# Antibody side chains at the interface with a YciE/YciF family protein

The target is a YciE/YciF family protein from Alphaproteobacteria.

Target sequence: MAHAEERLMEWLRDAHAMEQQAETMLSSLATRIENYPDVKAQIEAHLEETRRQASQLESCIQRRGGGTSTIKDLAGKFVAFGQGLSGIFVGDEIIKGALASYTFEQMEIASYRILIAAAEQVGDPETSAVCARILGEEEAMARWLAENLAPLTQRYLVREETPELEAQR

Starting Fv, with VH and VL each numbered sequentially: VH: EVQLQQSGAELVRAGSSVKMSCKASGYTFTNYFMNWVKQRPGQGLEWIGYIFPYPGSTKYNEKFKGKTTLTVDKSSSTAYMQLRSLTSEDSAVYFCARNDFDDFFGAFDYWGQGTTLTVSS VL: DIQMTQTTSSLSASLGDRVTISCRASQDIYKLVNWYQQKPDGTVSLLIYYSSKLASGVPSRFSGSGSGTDYSLTISNLEQEDIATYFCQQIFSEPPTFGGGTKLEIK

A model of the two together, with the target as the first chain:
């Protein structure tokens, strides 16, 4: 019981750090997209969701007696993953950005399923409900990306073969 | 006490636009999402979208994009919904309803009384 | 979009009866189900949130249950004021969607 409460707190802090890194990645992608306005709009919308999710997790941590300074110490756990995206400048940046976003969403989905189960185990329906709403948002974003990867790839390849167009971002 | 007071019934011609209101009182207007919901006779409820009064961000059900514009006037604590290019399919009762993630886990805890819209050909 | 199905559109019962109204989601919605009551005058109010939690001021004869895809609202000891249409709603994924409603009438 005490161990389950400790793990829930640890995993809530990990998820908060994960969302802060997602915010960094999404902000970088949104700023760099020039020729794919539908993708840019989706990324920007999800960026706003990601900021709210971080705030909701912080509230869960505080309600359970946690401090915000520990949250900041954990932010670096996901930096290497995000830096791989923001540091890459290749001819297929839009494709690599979509790939990385989809992969990050899957990690987030798994994390929130774990948190829901842990919150239910310790009898914390408020945390369980918050995590379930976030899970719904992450699944919707992942579904959008999955449905759009193929047409985005084809748009990229057509643009790459068209001298008057820019394909990379 | 929380109240959402909606504007009165509207009878309008097809092809025109209408703008209806939802005046909020009894709570901090900028702390809650304002949702809009459509109910046609004999049909269920459909979510249209929401507006968060500050900074004014909106989200729309795909079915209603292009049909609907949501706005607010923060100084009067009033939300507005404009419907354009009206057809008989837009004849319905329209509700405003609020939510916030901290109250009732995000459920729509207070609803306006509804505004009946009738679109004549 | 997640579909919410209330297969019973109309239900007749006697005063004092126990009535159960069902709602099925097209996928797991993690108990993010609300129940609303719409009185004959059109007034809508929240009854149940998060599958089973009672909203403020709602009589204890109302209860909710369910998980996964299957959810229900139960009214024990039916009273005249319970004449209404009852809607389930999921708020797990946008757009939030409602069941088609179940109209409750007294015999």
């Amino acid at each position: 019981m005490a161990h389950a409460e400790e793990r829930l707190m640890e995993w809530l802090r990990d998820a908060h750090a994960m969302e802060q890194q997602a915010e960094t990645m999404l902000s970088s992608l949104a700023t760099r997209i020039e020729n794919y306005p539908d993708v840019k709009a989706q990324i920007e919308a999800h960026l706003e969701e990601t900021r709210r999710q971080a705030s909701q997790l912080e509230s869960c941590i505080q309600r359970r007696g946690g401090g915000t300074s520990t949250i900041k110490d954990l932010a670096g756990k996901f930096v290497a993953f995000g830096q791989g995206l923001s540091g890459i400048f290749v001819g297929d940046e839009i494709i690599k950005g979509a790939l990385a976003s989809y992969t990050f969403e899957q990690m987030e989905i798994a994390s929130y399923r774990i948190l829901i189960a842990a919150a239910e185990q310790v009898g914390d329906p408020e945390t369980s409900a918050v995590c379930a709403r976030i899970l719904g948002e992450e699944e919707a974003m992942a579904r959008w990306l999955a449905e759009n990867l193929a047409p985005l790839t084809q748009r990229y390849l057509v643009r790459e073969e068209t001298p008057e167009l820019e394909a990379q971002r | 006490e929380v109240q959402l007071q909606q504007s009165g019934a509207e009878l309008v011609r097809a092809g025109s636009s209408v703008k209806m209101s939802c005046k909020a009182s009894g709570y901090t207007f900028t702390n809650y999402f304002m949702n809009w919901v459509k109910q046609r006779p004999g049909q269920g409820l459909e979510w249209i979208g929401y507006i968060f009064p500050y900074p004014g961000s909106t989200k729309y059900n795909e079915k209603f994009k292009g049909k609907t514009t949501l706005t607010v006037d923060k100084s009067s604590s009033t939300a507005y919904m404009q419907l354009r290019s009206l057809t008989s399919e837009d004849s319905a009762v329209y509700f405003c309803a609020r939510n916030d993630f901290d109250d009732f886990f995000g459920a729509f805890d207070y609803w306006g009384q509804g505004t009946t819209l009738t679109v004549s050909s | 979009d997640i579909q919410m199905t209330q297969t019973t559109s109309s239900l007749s019962a006697s005063l004092g009866d126990r009535v159960t109204i069902s709602c099925r989601a097209s996928q797991d919605i993690y108990k993010l189900v609300n129940w609303y009551q719409q009185k004959p005058d059109g007034t809508v109010s929240l009854l149940i949130y998060y599958s089973s939690k009672l909203a403020s001021g709602v009589p204890s004869r109302f209860s909710g249950s369910g998980s996964g895809t299957d959810y229900s609202l139960t009214i024990s000891n039916l009273e005249q004021e319970d004449i209404a249409t009852y809607f389930c709603q999921q708020i797990f994924s946008e757009p939030p969607t409602f069941g088609g409603g179940t109209k409750l009438e007294i015999k």

All structures and effects described here come from comparing computed models, and none has been measured.

## The VL loops and the target surface around A132

In the first round, incorporating VL Y30F is predicted to reduce affinity. Y30, in CDR-L1, rests against target I116, A132 and L135, whereas the variant cannot be placed on the target with confidence. Phenylalanine would seem well suited to these nonpolar neighbours, and the contacts do not explain why losing the hydroxyl matters. The starting design remains the current lead.

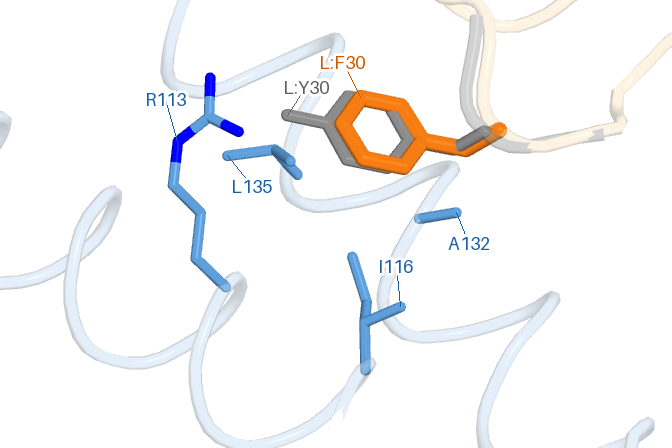
VL Y30F beside target R113, I116, A132 and L135, with the old side chain in gray, the new one in orange and target residues in blue. Each close-up shows one of several predicted models, with close polar atoms joined by dashes; the text goes by what most predictions agree on, which may be fewer bonds.

As a variant of the current lead, VL F92Y is predicted to be a weaker binder. The CDR-L3 phenylalanine lies over target A132, L135 and G136, where small residues let a ring approach the helix closely. With tyrosine, the binding mode becomes uncertain. The added hydroxyl may lack room or a polar partner, and F92 is kept.

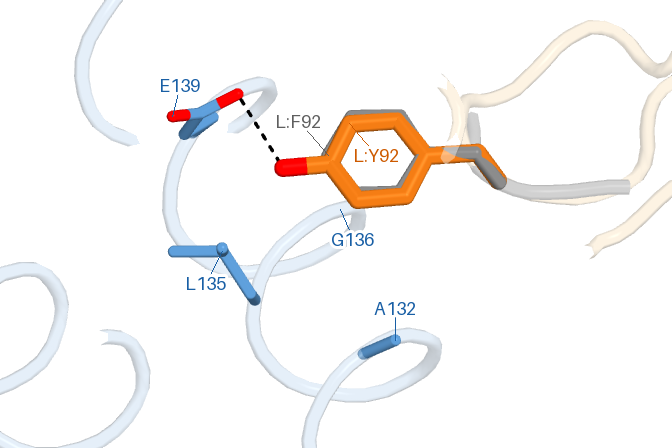
VL F92Y with target A132, L135, G136 and E139.

If VL S93V is introduced next door, binding is expected to weaken. Serine only grazes target G136, A140 and R143, yet the valine variant has no dependable placement. Such light contact does little to explain the loss, although a branched side chain could disturb the loop that presents F92. Serine stays.

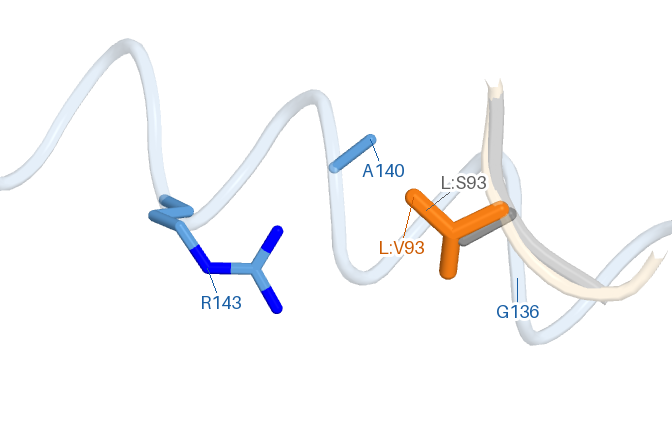
VL S93V with target G136, A140 and R143.

Computed against the current lead, the pair VL Y30M and VL Y50W is strongly negative for binding. Besides replacing the ring at position 30 with a flexible chain, it removes the CDR-L2 hydroxyl that hydrogen bonds to target S128 and enlarges the ring lying on target A129. No reliable complex emerges. Either swap could be responsible, and neither is retained.

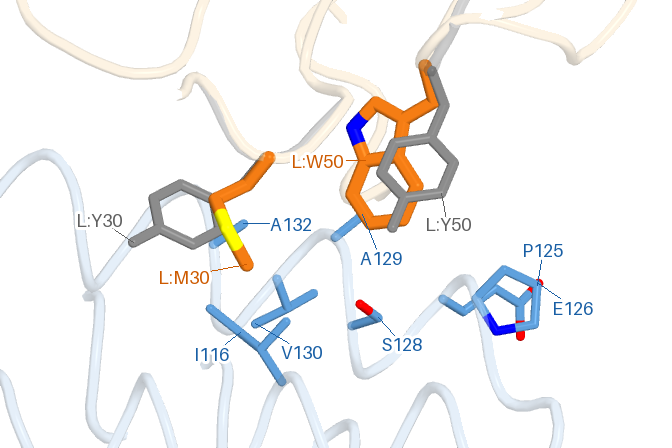
VL Y30M and VL Y50W laid onto the earlier design's pose, with target I116, P125, E126, S128, A129, V130 and A132.

With VH F105R and VL Y30L together, the binder is expected to bind much less tightly. F105, in CDR-H3, covers target P125, E126 and A129. Arginine could in principle pair with E126, and leucine could suit I116 and L135, but the model finds no convincing arrangement. Giving up aromatic packing on both chains may be the cost, though the round cannot apportion it. Both rings are kept.

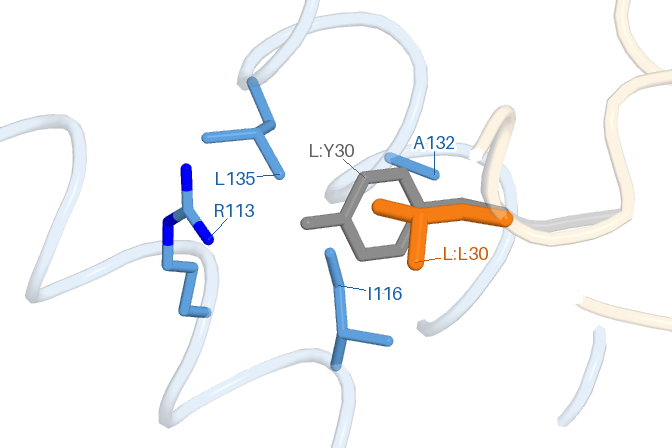
VL Y30L laid onto the earlier design's pose, with target R113, I116, A132 and L135.

Were the binder to take on VL F92M, the predicted result would be a large loss of binding. Methionine is hydrophobic, but it lacks the flat, rigid face that phenylalanine presents to target A132, L135 and G136, and the variant's position is left unresolved. Together with F92Y, this suggests that shape matters here as well as nonpolar character. The current lead is unchanged.

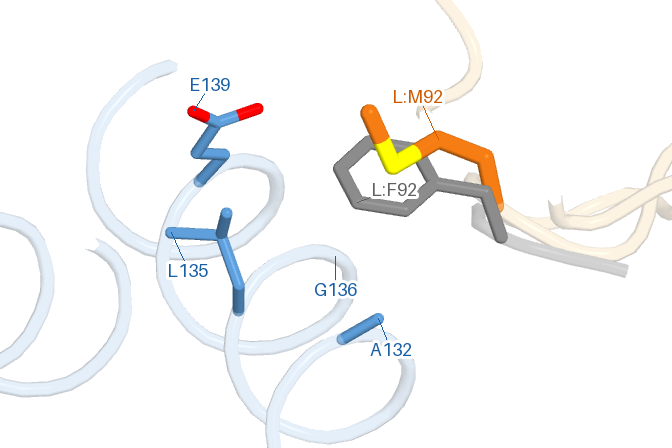
VL F92M laid onto the earlier design's pose, with target A132, L135, G136 and E139.

Incorporating VL L32H is predicted to reduce affinity sharply. L32, in CDR-L1, sits against target A132 and R133, and with histidine the complex is no longer well defined. A polar ring is probably a poor substitute for leucine against the alanine methyl group and the hydrocarbon portion of the arginine. Leucine is retained.

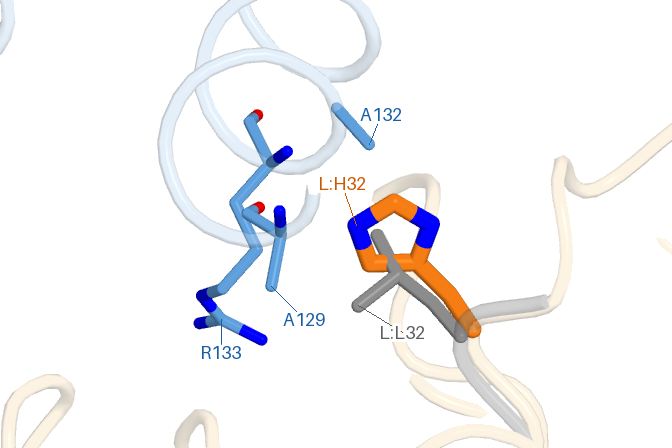
VL L32H laid onto the earlier design's pose, with target A129, A132 and R133.

As a variant of the current lead, the design carrying VL Y30K and VL F92K is predicted to be a far weaker binder. The original rings share target A132 and L135, so this round brings positive charges to a common nonpolar patch. No trustworthy pose results. The cost of removing water from charged groups is a plausible cause, but the separate effects are unknown, and both swaps are dropped.

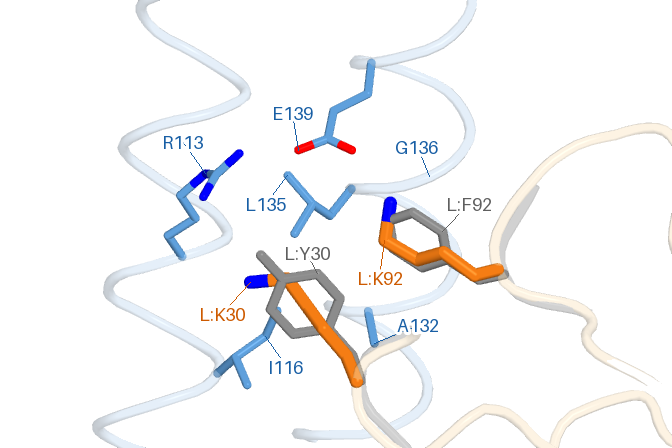
VL F92K and VL Y30K laid onto the earlier design's pose, with target R113, I116, A132, L135, G136 and E139.

If VL Y30H and VL F92P are introduced together, binding is expected to weaken greatly. Histidine offers a smaller, more polar ring to target I116, A132 and L135, while proline shortens the reach toward G136 and constrains the CDR-L3 backbone. The model cannot settle on a binding mode. Poorer coverage of the patch may underlie this, with neither swap singled out, and the starting design still stands.

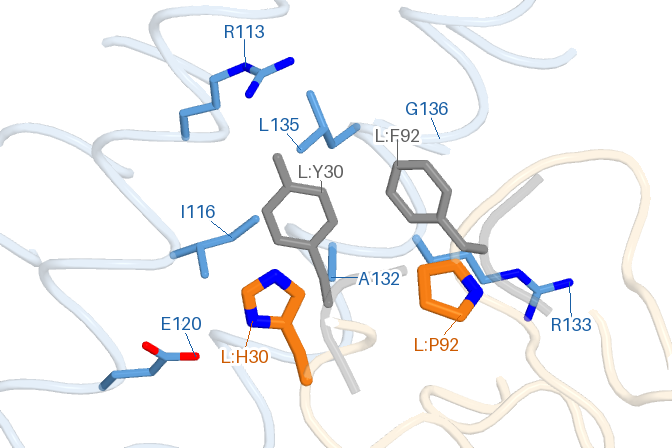
VL F92P and VL Y30H with target R113, I116, E120, A132, R133, L135 and G136.

## CDR-H3 and the target's arginines

Computed against the current lead, VH F101D is positive for binding. The phenylalanine lies against target R52 and R133, and the aspartate exchanges that arrangement for a salt bridge with R133. A ring can interact favorably with arginine, but a carboxylate supplies complementary charge and accepts hydrogen bonds, which appears to suit this basic site better. The D101 design becomes the current lead.

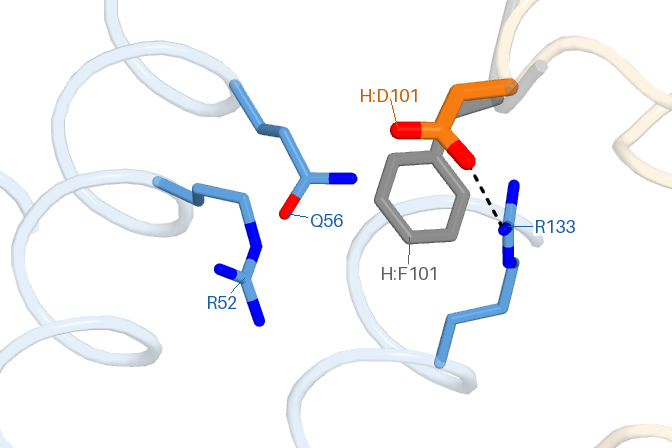
VH F101D with target R52, Q56 and R133.

With VH N99W and VH F105Y, the binder is expected to bind more tightly. N99 has no consistent contact with the target, and W99 only brushes R133. Y105 covers target P125, E126 and A129 just as phenylalanine does. The notable addition lies elsewhere in the loop, where the backbone of VH F104 gains a hydrogen bond to R133. The pair may therefore act by adjusting the shape of CDR-H3, although neither swap can be credited alone. Both join D101 in the current lead.

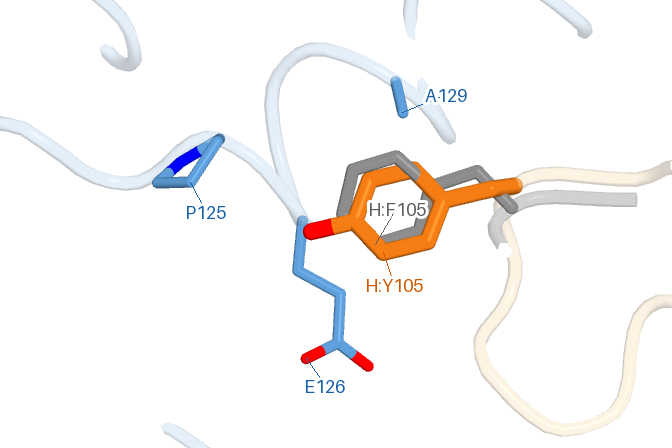
VH F105Y with target P125, E126 and A129.

## The aromatic contacts along target residues 125 to 139

Were the current lead to take on VL Y30H alone, the predicted result would be a large loss of binding. Tyrosine's packing against target I116, A132 and L135 gives way to an uncertain placement. Histidine is thus unfavorable here even without the accompanying F92P. Since phenylalanine also falls short, the site seems to prefer the whole tyrosine side chain to aromatic character alone, and Y30 stays.

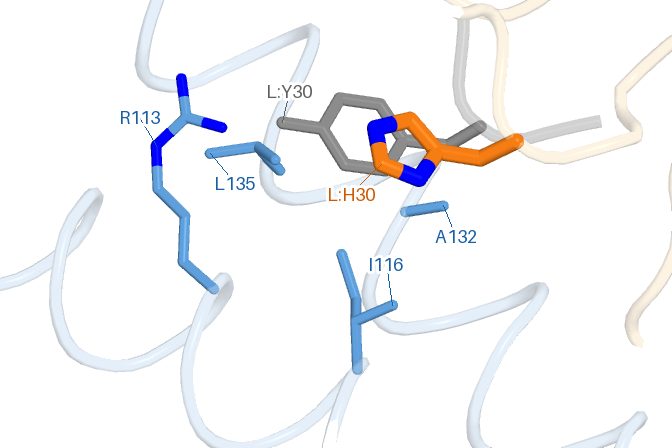
VL Y30H with target R113, I116, A132 and L135.

Incorporating VL F92W is predicted to reduce affinity severely. In the current lead, F92 reaches target E139 as well as A132, L135 and G136, but the tryptophan variant yields no credible complex. With larger, more polar and more flexible replacements all faring worse, a close fit to phenylalanine is the simplest inference. F92 is again retained.

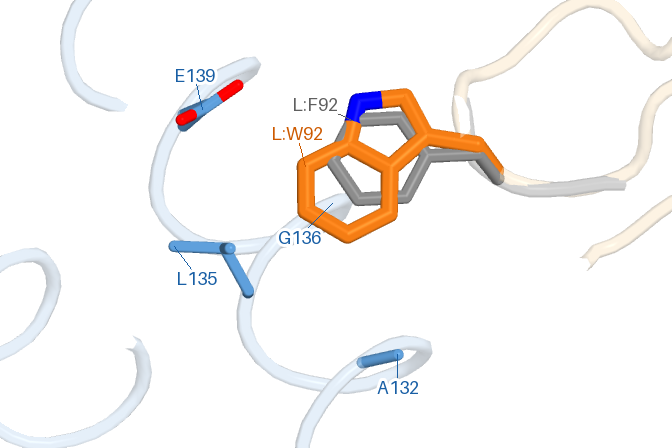
VL F92W laid onto the earlier design's pose, with target A132, L135, G136 and E139.

As a variant of the current lead, the combination of VH Y105Q and VL L32R is predicted to be a much weaker binder. Glutamine removes the ring from target P125, E126 and A129, while arginine puts a positive charge where leucine meets target A132 and R133. The variant cannot be positioned reliably. Lost packing and charge repulsion are both plausible, but their contributions cannot be separated, and neither swap is carried forward.

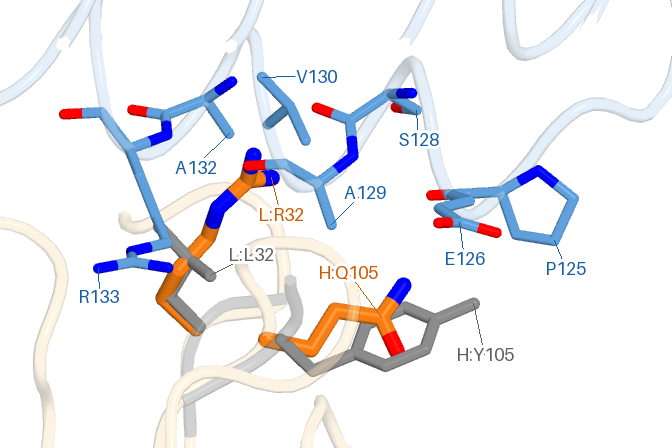
VL L32R and VH Y105Q laid onto the earlier design's pose, with target P125, E126, S128, A129, V130, A132 and R133.

## The CDR-H3 backbone

If VH F104P is introduced, binding is expected to improve. F104 lies against target S59, E126 and V130, with its backbone hydrogen bonded to R133. Proline keeps only the E126 packing but preserves that hydrogen bond, and the backbone of VH D103 now bonds to R133 too. VH D101 loses its packing against this arginine while retaining the salt bridge. Proline may hold the loop in a shape that directs backbone carbonyls toward R133, outweighing the lost ring contacts. The swap is adopted.

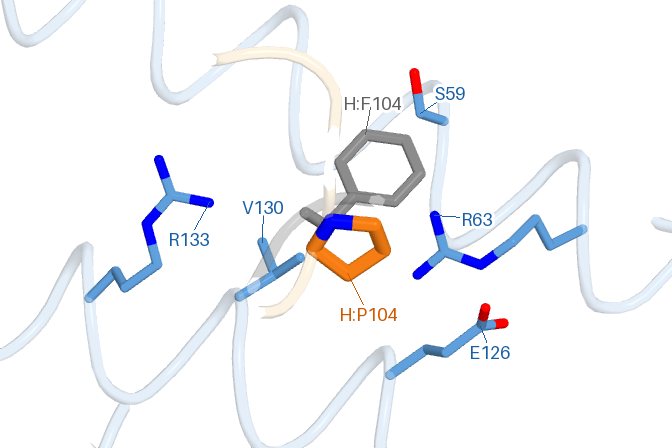
VH F104P with target S59, R63, E126, V130 and R133.

## The interface as a whole

The best design overall carries VH N99W, F101D, F104P and F105Y, with VL unchanged. Its interface is modelled with confidence, and it is predicted to bind far better than the starting design.

Final Fv: VH: EVQLQQSGAELVRAGSSVKMSCKASGYTFTNYFMNWVKQRPGQGLEWIGYIFPYPGSTKYNEKFKGKTTLTVDKSSSTAYMQLRSLTSEDSAVYFCARWDDDDPYGAFDYWGQGTTLTVSS VL: DIQMTQTTSSLSASLGDRVTISCRASQDIYKLVNWYQQKPDGTVSLLIYYSSKLASGVPSRFSGSGSGTDYSLTISNLEQEDIATYFCQQIFSEPPTFGGGTKLEIK

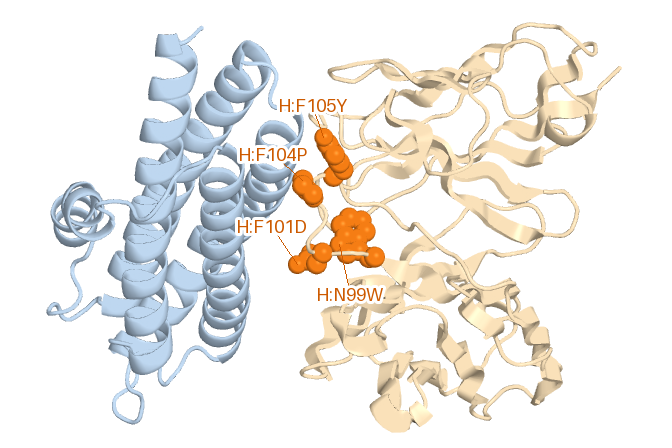
The whole final complex, with the target in pale blue, the binder in pale orange and side chains that differ from the start as orange spheres.

The predictions favor a binder that surrounds target R133 with polar partners: an acidic side chain at VH 101 and backbone hydrogen bonds from VH 103 and 104, with proline preferred to phenylalanine at 104. An aromatic ring at VH 105 covers target P125, E126 and A129, with tyrosine favored in combination with VH W99. VH K59 supplies a salt bridge to target E49, though no round tests it.

On the VL side, the predictions favor tyrosine at 30 and phenylalanine at 92 over the nonpolar patch around target A132 and L135, leucine at 32 against A132 and R133, and serine over valine at 93. VL Y50 rests on target A129 and is varied only as part of a pair. The changes to avoid are polar or charged replacements at VL 32 and departures from the exact rings at VL 30 and 92, where even removing or adding a hydroxyl is predicted to weaken binding.